# Nanobody substitutions against Cas2

The target is the CRISPR-associated endoribonuclease Cas2 from Actinomycetes: MELLITYDVDTTTPEGERRLRRVAKICEGIGHRVQKSVFEVVCTPPQRLHLEAHLQATIDPTLDSVRIYHLDRGTFHTAKHLGAAIDAAHHDPLII

The starting nanobody, numbered sequentially along its chain: QVQLQESGGGLVQAGGSLRLSCAASGSISSFNVVGWYRQAPGKLRELVAAIFRDGIIYYADSVKGRFTISRDNAKNTVYLQMNSLKAEDTAVYYCNAYVKEGGRIYDYWGQGTQVTVSS

Here is the predicted structure of the unmutated complex.
Amino acid sequence: MELLITYDVDTTTPEGERRLRRVAKICEGIGHRVQKSVFEVVCTPPQRLHLEAHLQATIDPTLDSVRIYHLDRGTFHTAKHLGAAIDAAHHDPLII
Amino acid sequence: QVQLQESGGGLVQAGGSLRLSCAASGSISSFNVVGWYRQAPGKLRELVAAIFRDGIIYYADSVKGRFTISRDNAKNTVYLQMNSLKAEDTAVYYCNAYVKEGGRIYDYWGQGTQVTVSS
């Protein structure tokens, strides 16, 4: 399945800045960063449940927001990128 | 190849306790997550609890305050302590884990262990 994840974490406190770093690391562990707070993820249904549970347990629901879009298979290959890129295209091999 | 083996299921009276164990054949510190799922007859499989590599713990609302997940890295084992058991906790409990290595994600499942809560 293909997921697009966007998030907005309240960083007005040091606790919020820590939550932002954790959210980013969670998404990096399973997906590709395509913008500062936007990730593309290809995963199985159990992996999606774990990802959602991890994000839910990490954010402050009164301050932060995370949006997760379920996309049709093959949607990422159709994306058109304009301007500067943060990372390689989602379908490229990852070299860390 | 990593294998997961559950144990500790059985029959218990309502209000009782059980401890489930999920033993891994490899180091559990390498897993991104270890989770407990359950499935009752005629119901969808649900994530009950998970422990993530960064130390964050998740509980489903239906079990918060009654269940505790923990891990022992030296024994390569994750535990689910289940207290104040109710009839609705009756299900097959599955251990699941995954790891991302070399750009690939590998999923591992245990065989499941039956938990039955009688009144």

All structures and binding effects here are computed rather than measured, and they may be mistaken.

## CDR2 and its neighbours

The first mutant is N32->T/F52->D/Y58->F. In the binder, N32 has no lasting target contact, F52 lies against the target's H50, A53 and H54, and Y58 rests on its A53. The resulting complex is likely far looser than with the starting design, which remains the running best. No reliable pose emerges. Trading a contact ring for a small, charged aspartate is a plausible cause, though the three changes can't be separated.

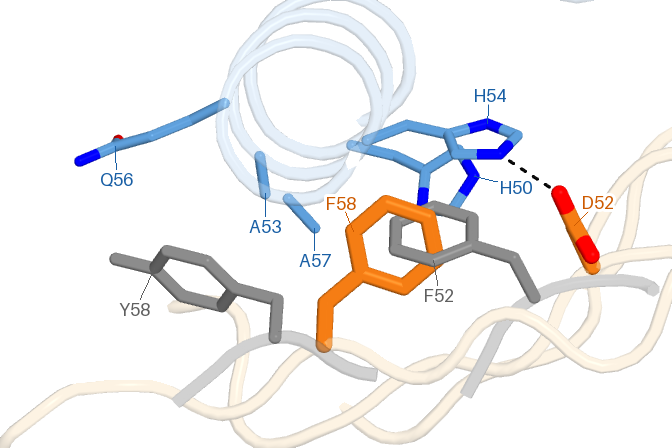
Y58->F and F52->D near target H50, A53, H54, Q56 and A57, with old side chains gray, new ones orange and target residues blue. Dashes in these pictures mark polar contacts in a single prediction; the text counts only contacts that most of the models share.

D54->G/I56->V alters the binder's D54, which hydrogen-bonds to target H54, and I56, which sits against H54 and A57. Put simply, the pair is predicted to make this binder stick less tightly. Its placement is uncertain. Glycine has no side chain to hydrogen-bond with and valine has less reach, so either could loosen the hold on H54.

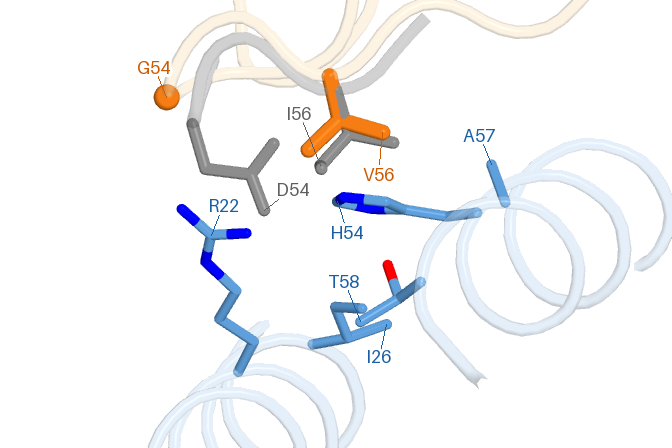
I56->V and D54->G near target R22, I26, H54, A57 and T58.

In V33->I/Y58->I/K100->Q, the original V33 touches target H50, Y58 touches A53, and K100 only grazes E28, G29 and I30. What these substitutions do, basically, is reduce predicted binding sharply. There is no trustworthy structure to inspect, but a branched isoleucine may cover A53 less well than a flat ring.

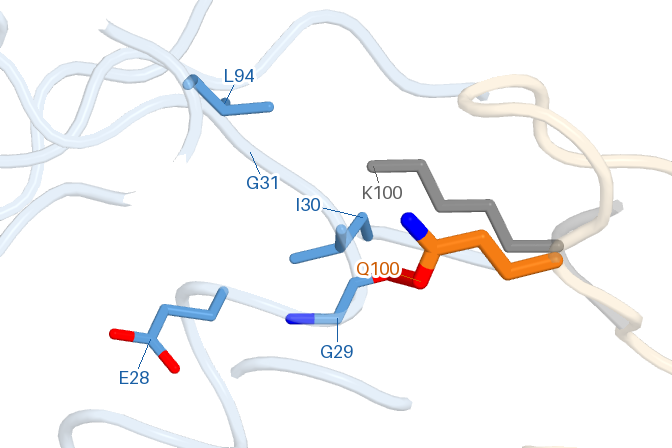
K100->Q near target E28, G29, I30, G31 and L94.

F52->L/Y58->S replaces both binder rings that meet the target helix around A53. Should the binder carry this pair, its affinity is expected to fall steeply. The mutant finds no convincing pose. Leucine is still hydrophobic, but neither it nor serine offers the broad face that probably suits this helix.

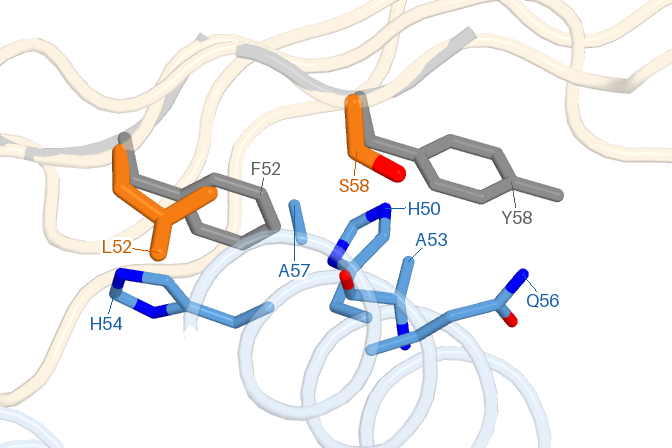
F52->L and Y58->S, overlaid on the earlier pose, near target H50, A53, H54, Q56 and A57.

F52->N/D107->W changes the ring over target H50 and H54, along with a CDR3 aspartate that hydrogen-bonds to target T44 and Q47. The modelled complex is much looser than with the running best, and its geometry is unresolved. Asparagine gives up hydrophobic surface, while tryptophan puts bulk at a polar contact, so both are suspects.

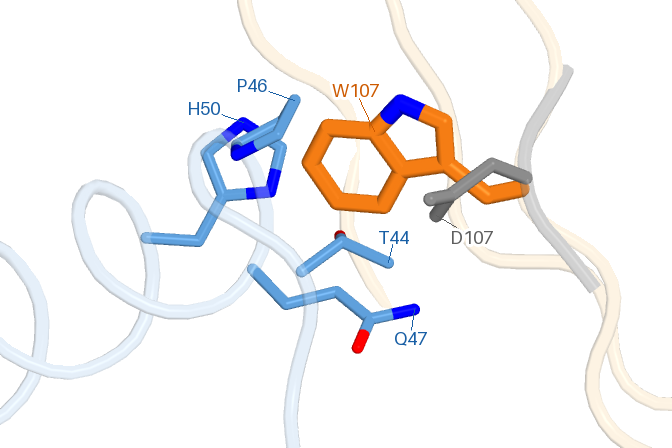
D107->W, overlaid on the earlier pose, near target T44, P46, Q47 and H50.

F52->I/N96->K affects target H50 twice: the binder's F52 leans on it and N96 hydrogen-bonds to it. In short, the binder is predicted to stick far less tightly. No dependable contacts can be read off, but a long, charged lysine may fit poorly where a compact amide meets the histidine, and the ring at 52 is gone too.

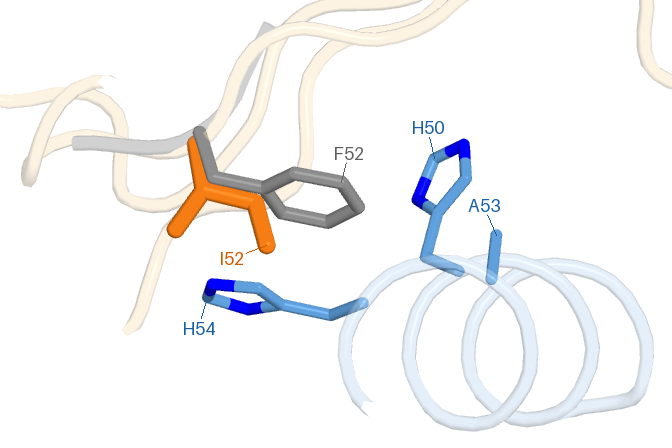
F52->I, overlaid on the earlier pose, near target H50, A53 and H54.

D54->N/Y58->T/I105->Y spans two binder loops. D54 bonds to target H54, Y58 covers A53, and I105 nestles against I30 and Q47. The computed effect is a large drop in binding, with no settled pose. A neutralized aspartate, a missing ring or crowding near I30 could each contribute.

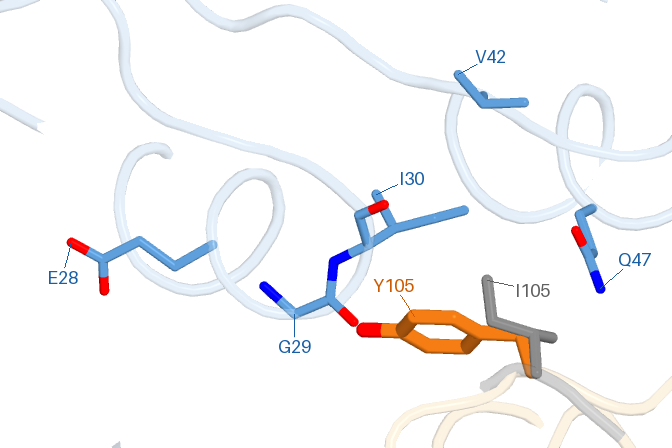
I105->Y, overlaid on the earlier pose, near target E28, G29, I30, V42 and Q47.

Y58->I/D107->N swaps the binder's ring on target A53 and the aspartate bonded to T44 and Q47. With these in place, affinity is expected to fall. The binding mode is unclear. Asparagine keeps aspartate's shape, so the cost may lie in the lost charge, the lost ring or both.

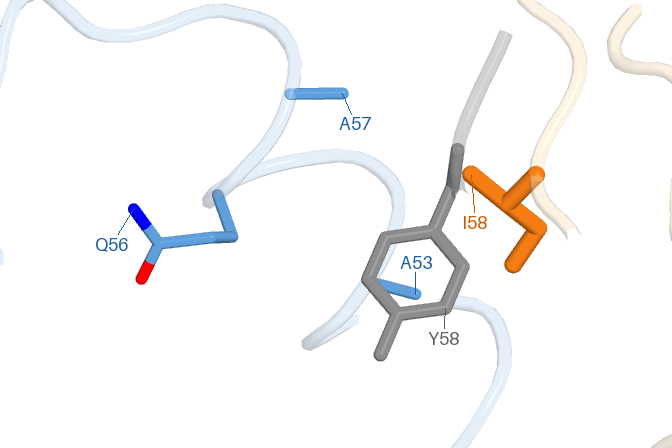
Y58->I near target A53, Q56 and A57.

F52->Y/D54->E revisits the binder's ring over target H50, A53 and H54, and its acidic partner for H54. This complex is likely tighter than with the running best, and the mutant takes over that role. Y52 hydrogen-bonds to the H50 side chain and the backbone of H50 and H54, while still lying against H54. E54 keeps the bond to H54 and also presses against it. Adding a hydroxyl while keeping the ring plausibly helps, although neither substitution is tested alone.

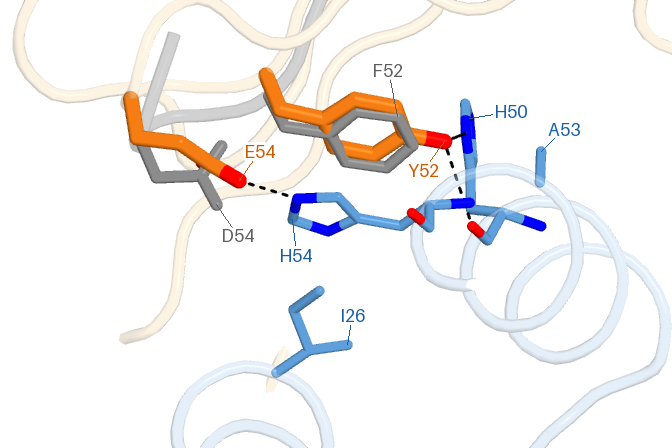
F52->Y and D54->E near target I26, H50, A53 and H54.

Y52->F/Y58->T removes the binder hydroxyl that bonds to target H50 and H54, plus the ring on A53. Put simply, the prediction is a much weaker grip. No pose is well supported. Phenylalanine at 52 gave defined contacts in the starting design, so threonine at 58 probably adds to the damage.

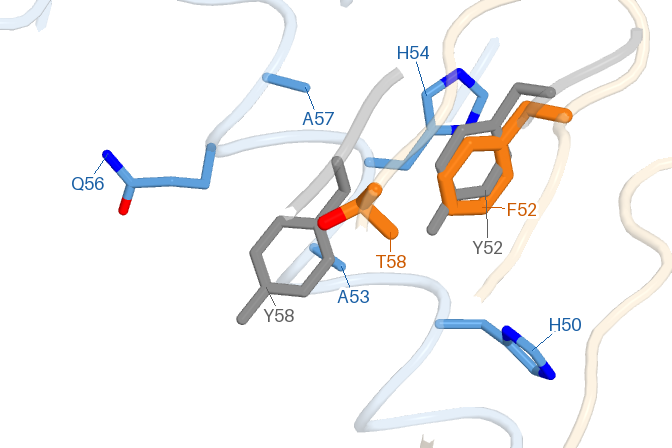
Y52->F and Y58->T near target H50, A53, H54, Q56 and A57.

Y58->L/N96->R changes the binder's contact with target A53 and its amide bonded to H50. What this does, basically, is cut predicted binding heavily. The model can't place the binder with confidence. Like lysine, arginine may be too long and too charged beside H50, and position 58 again lacks a ring.

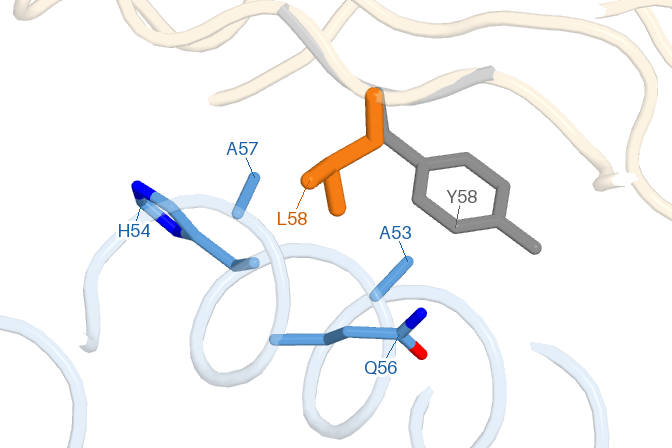
Y58->L, overlaid on the earlier pose, near target A53, H54, Q56 and A57.

Y52->A/Y58->L/D107->G replaces the binder tyrosines on target H50, H54 and A53, together with D107, which in this running best only brushes T44 and Q47. Should the binder carry all three, its computed affinity will plunge. No credible pose remains, presumably because so much contact surface is stripped away.

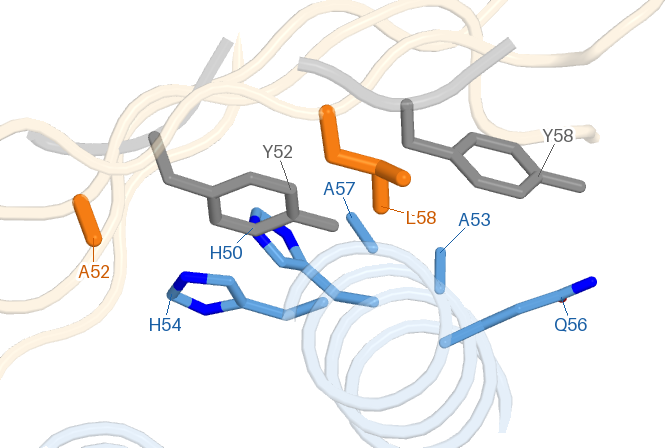
Y52->A and Y58->L near target H50, A53, H54, Q56 and A57.

## CDR3 beside G29 and Q47

K100->R/I105->Y alters the binder's K100, now hydrogen-bonded to the backbone of target G29, and I105, which rests on I30. The complex is likely far looser than with the running best, and its arrangement is uncertain. Arginine keeps the positive charge, so crowding by tyrosine seems the likelier explanation.

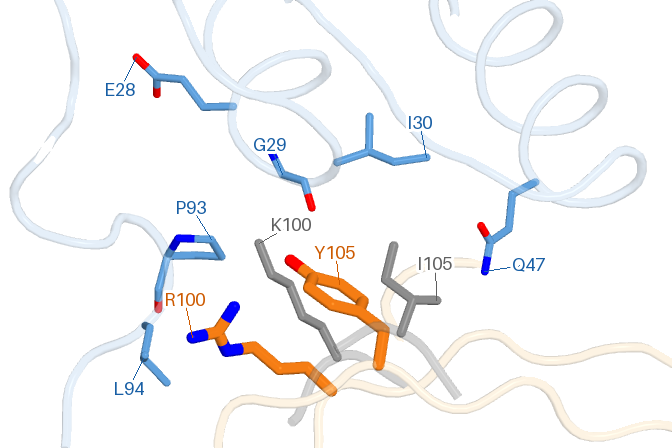
I105->Y and K100->R, overlaid on the earlier pose, near target E28, G29, I30, Q47, P93 and L94.

Y98->G/K100->R changes that same lysine and the binder's Y98, which bonds to the backbone of target P46 and Q47 and lies against Q47 and H50. Put simply, the binder is predicted to stick much more tightly, making this the new running best.

G98 has no lasting target contact, and R100 keeps the bond to G29. Elsewhere, the binder's I105 backbone gains a hydrogen bond to Q47, and D107 now bonds to T44 and sits against P46. Removing the ring may let CDR3 settle better, though arginine could share the credit. A residue with many contacts is not necessarily helping.

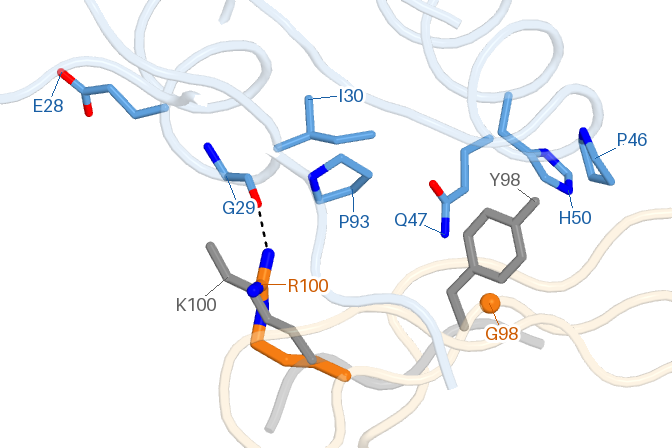
K100->R and Y98->G near target E28, G29, I30, P46, Q47, H50 and P93.

## CDR2 around H54 and A57

I56->Q/R104->F replaces the binder's I56, which touches target H54 and A57, and R104, which has no persistent contact. The predicted effect is a steep reduction in binding, without a reliable pose. Polar glutamine may suit the surface around A57 poorly, although an indirect effect of F104 on its loop is also possible.

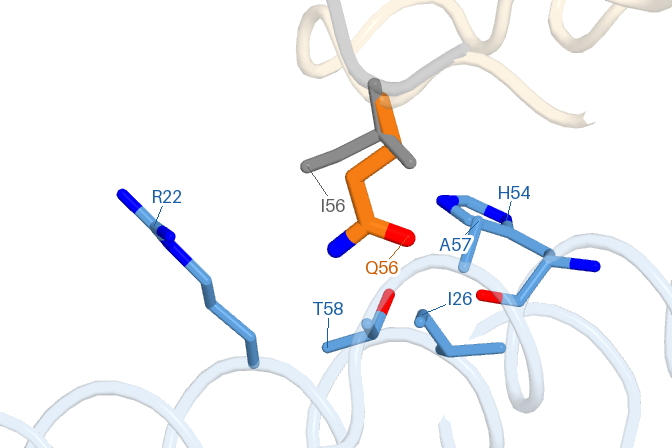
I56->Q, overlaid on the earlier pose, near target R22, I26, H54, A57 and T58.

In R53->I/E54->D/Y58->F, the binder's R53 has no regular target contact, E54 bonds to target H54, and Y58 rests on A53. With this trio, affinity is expected to rise, and the mutant becomes the running best. F58 touches both A53 and A57, D54 keeps the bond to H54, and I53 still has no lasting contact. Y52 loses its bond to the H54 backbone. A nonpolar ring plausibly suits the two alanines, but the gain can't be pinned on one substitution.

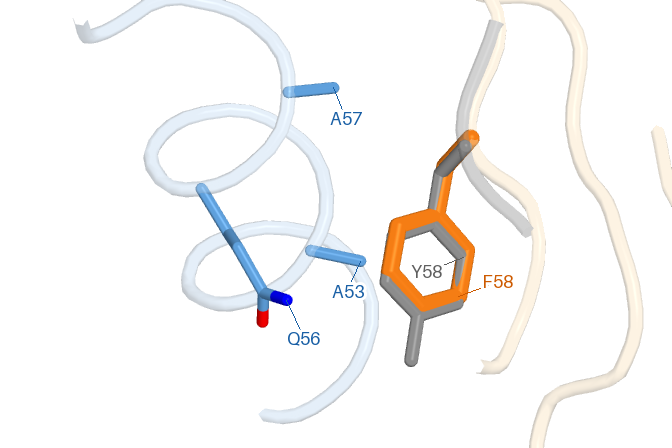
Y58->F near target A53, Q56 and A57.

## CDR3 around T44 and P46

R100->N/D107->P changes the binder's arginine bonded to the target's G29 backbone and its aspartate that bonds to T44 and touches P46. The modelled complex is much looser than with the running best. Neither new residue holds a contact. Asparagine is probably too short to reach G29, and proline's side chain can't hydrogen-bond to T44.

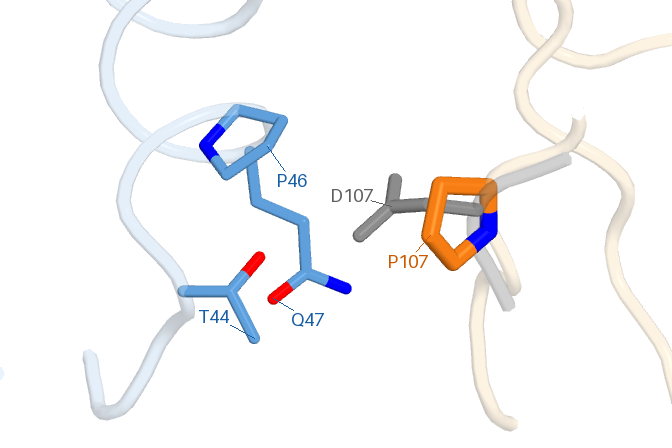
D107->P near target T44, P46 and Q47.

N96->L/D107->E alters the binder's hydrogen-bond partners for target H50 and T44. In plain terms, the binder is predicted to stick far less tightly. L96 touches H50 and E107 touches P46, but both hydrogen bonds are gone. The binder's framework also loses Y37's bond to the P46 backbone and W109's contact with P46, while the D54 backbone gains a bond to target R22. This suggests the binder shifts, and that keeping an acid at 107 is not enough to hold it.

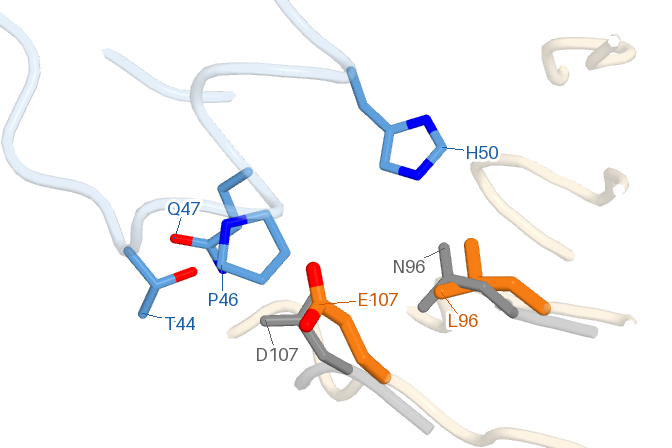
D107->E and N96->L near target T44, P46, Q47 and H50.

## The whole interface

The best design overall carries F52->Y/R53->I/Y58->F/Y98->G/K100->R, with aspartate restored at 54. It is predicted to bind far better than the start, with a confidently modelled interface.

Its sequence is: QVQLQESGGGLVQAGGSLRLSCAASGSISSFNVVGWYRQAPGKLRELVAAIYIDGIIFYADSVKGRFTISRDNAKNTVYLQMNSLKAEDTAVYYCNAGVREGGRIYDYWGQGTQVTVSS

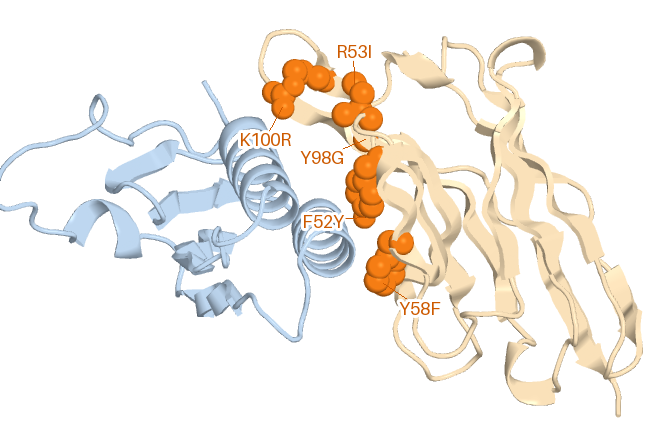
The final complex, with the target pale blue, the binder pale orange and side chains that differ from the start as orange spheres.

The predictions favor a binder built around the target helix from P46 to A57, especially H50. The binder's Y37, Y52 and N96 hydrogen-bond to that histidine, while V33 and L47 lie against it. Further along, they favor tyrosine at binder position 52, an acid at 54 for target H54, isoleucine at 56 against R22, H54 and A57, and an aromatic ring at 58 over A53 and A57.

On the CDR3 side, the modelled preference is for glycine at 98 together with arginine at 100, which reaches the target's G29 backbone. I105 offers its backbone to Q47, a short acid at 107 bonds to T44, and framework residues Y37 and W109 hold P46.

The predictions argue against non-aromatic residues at 52 or 58, replacing N96 or D107, shortening or polarizing I56, and tyrosine at 105. Every mutant combines substitutions, so these preferences are inferred from combinations rather than established position by position.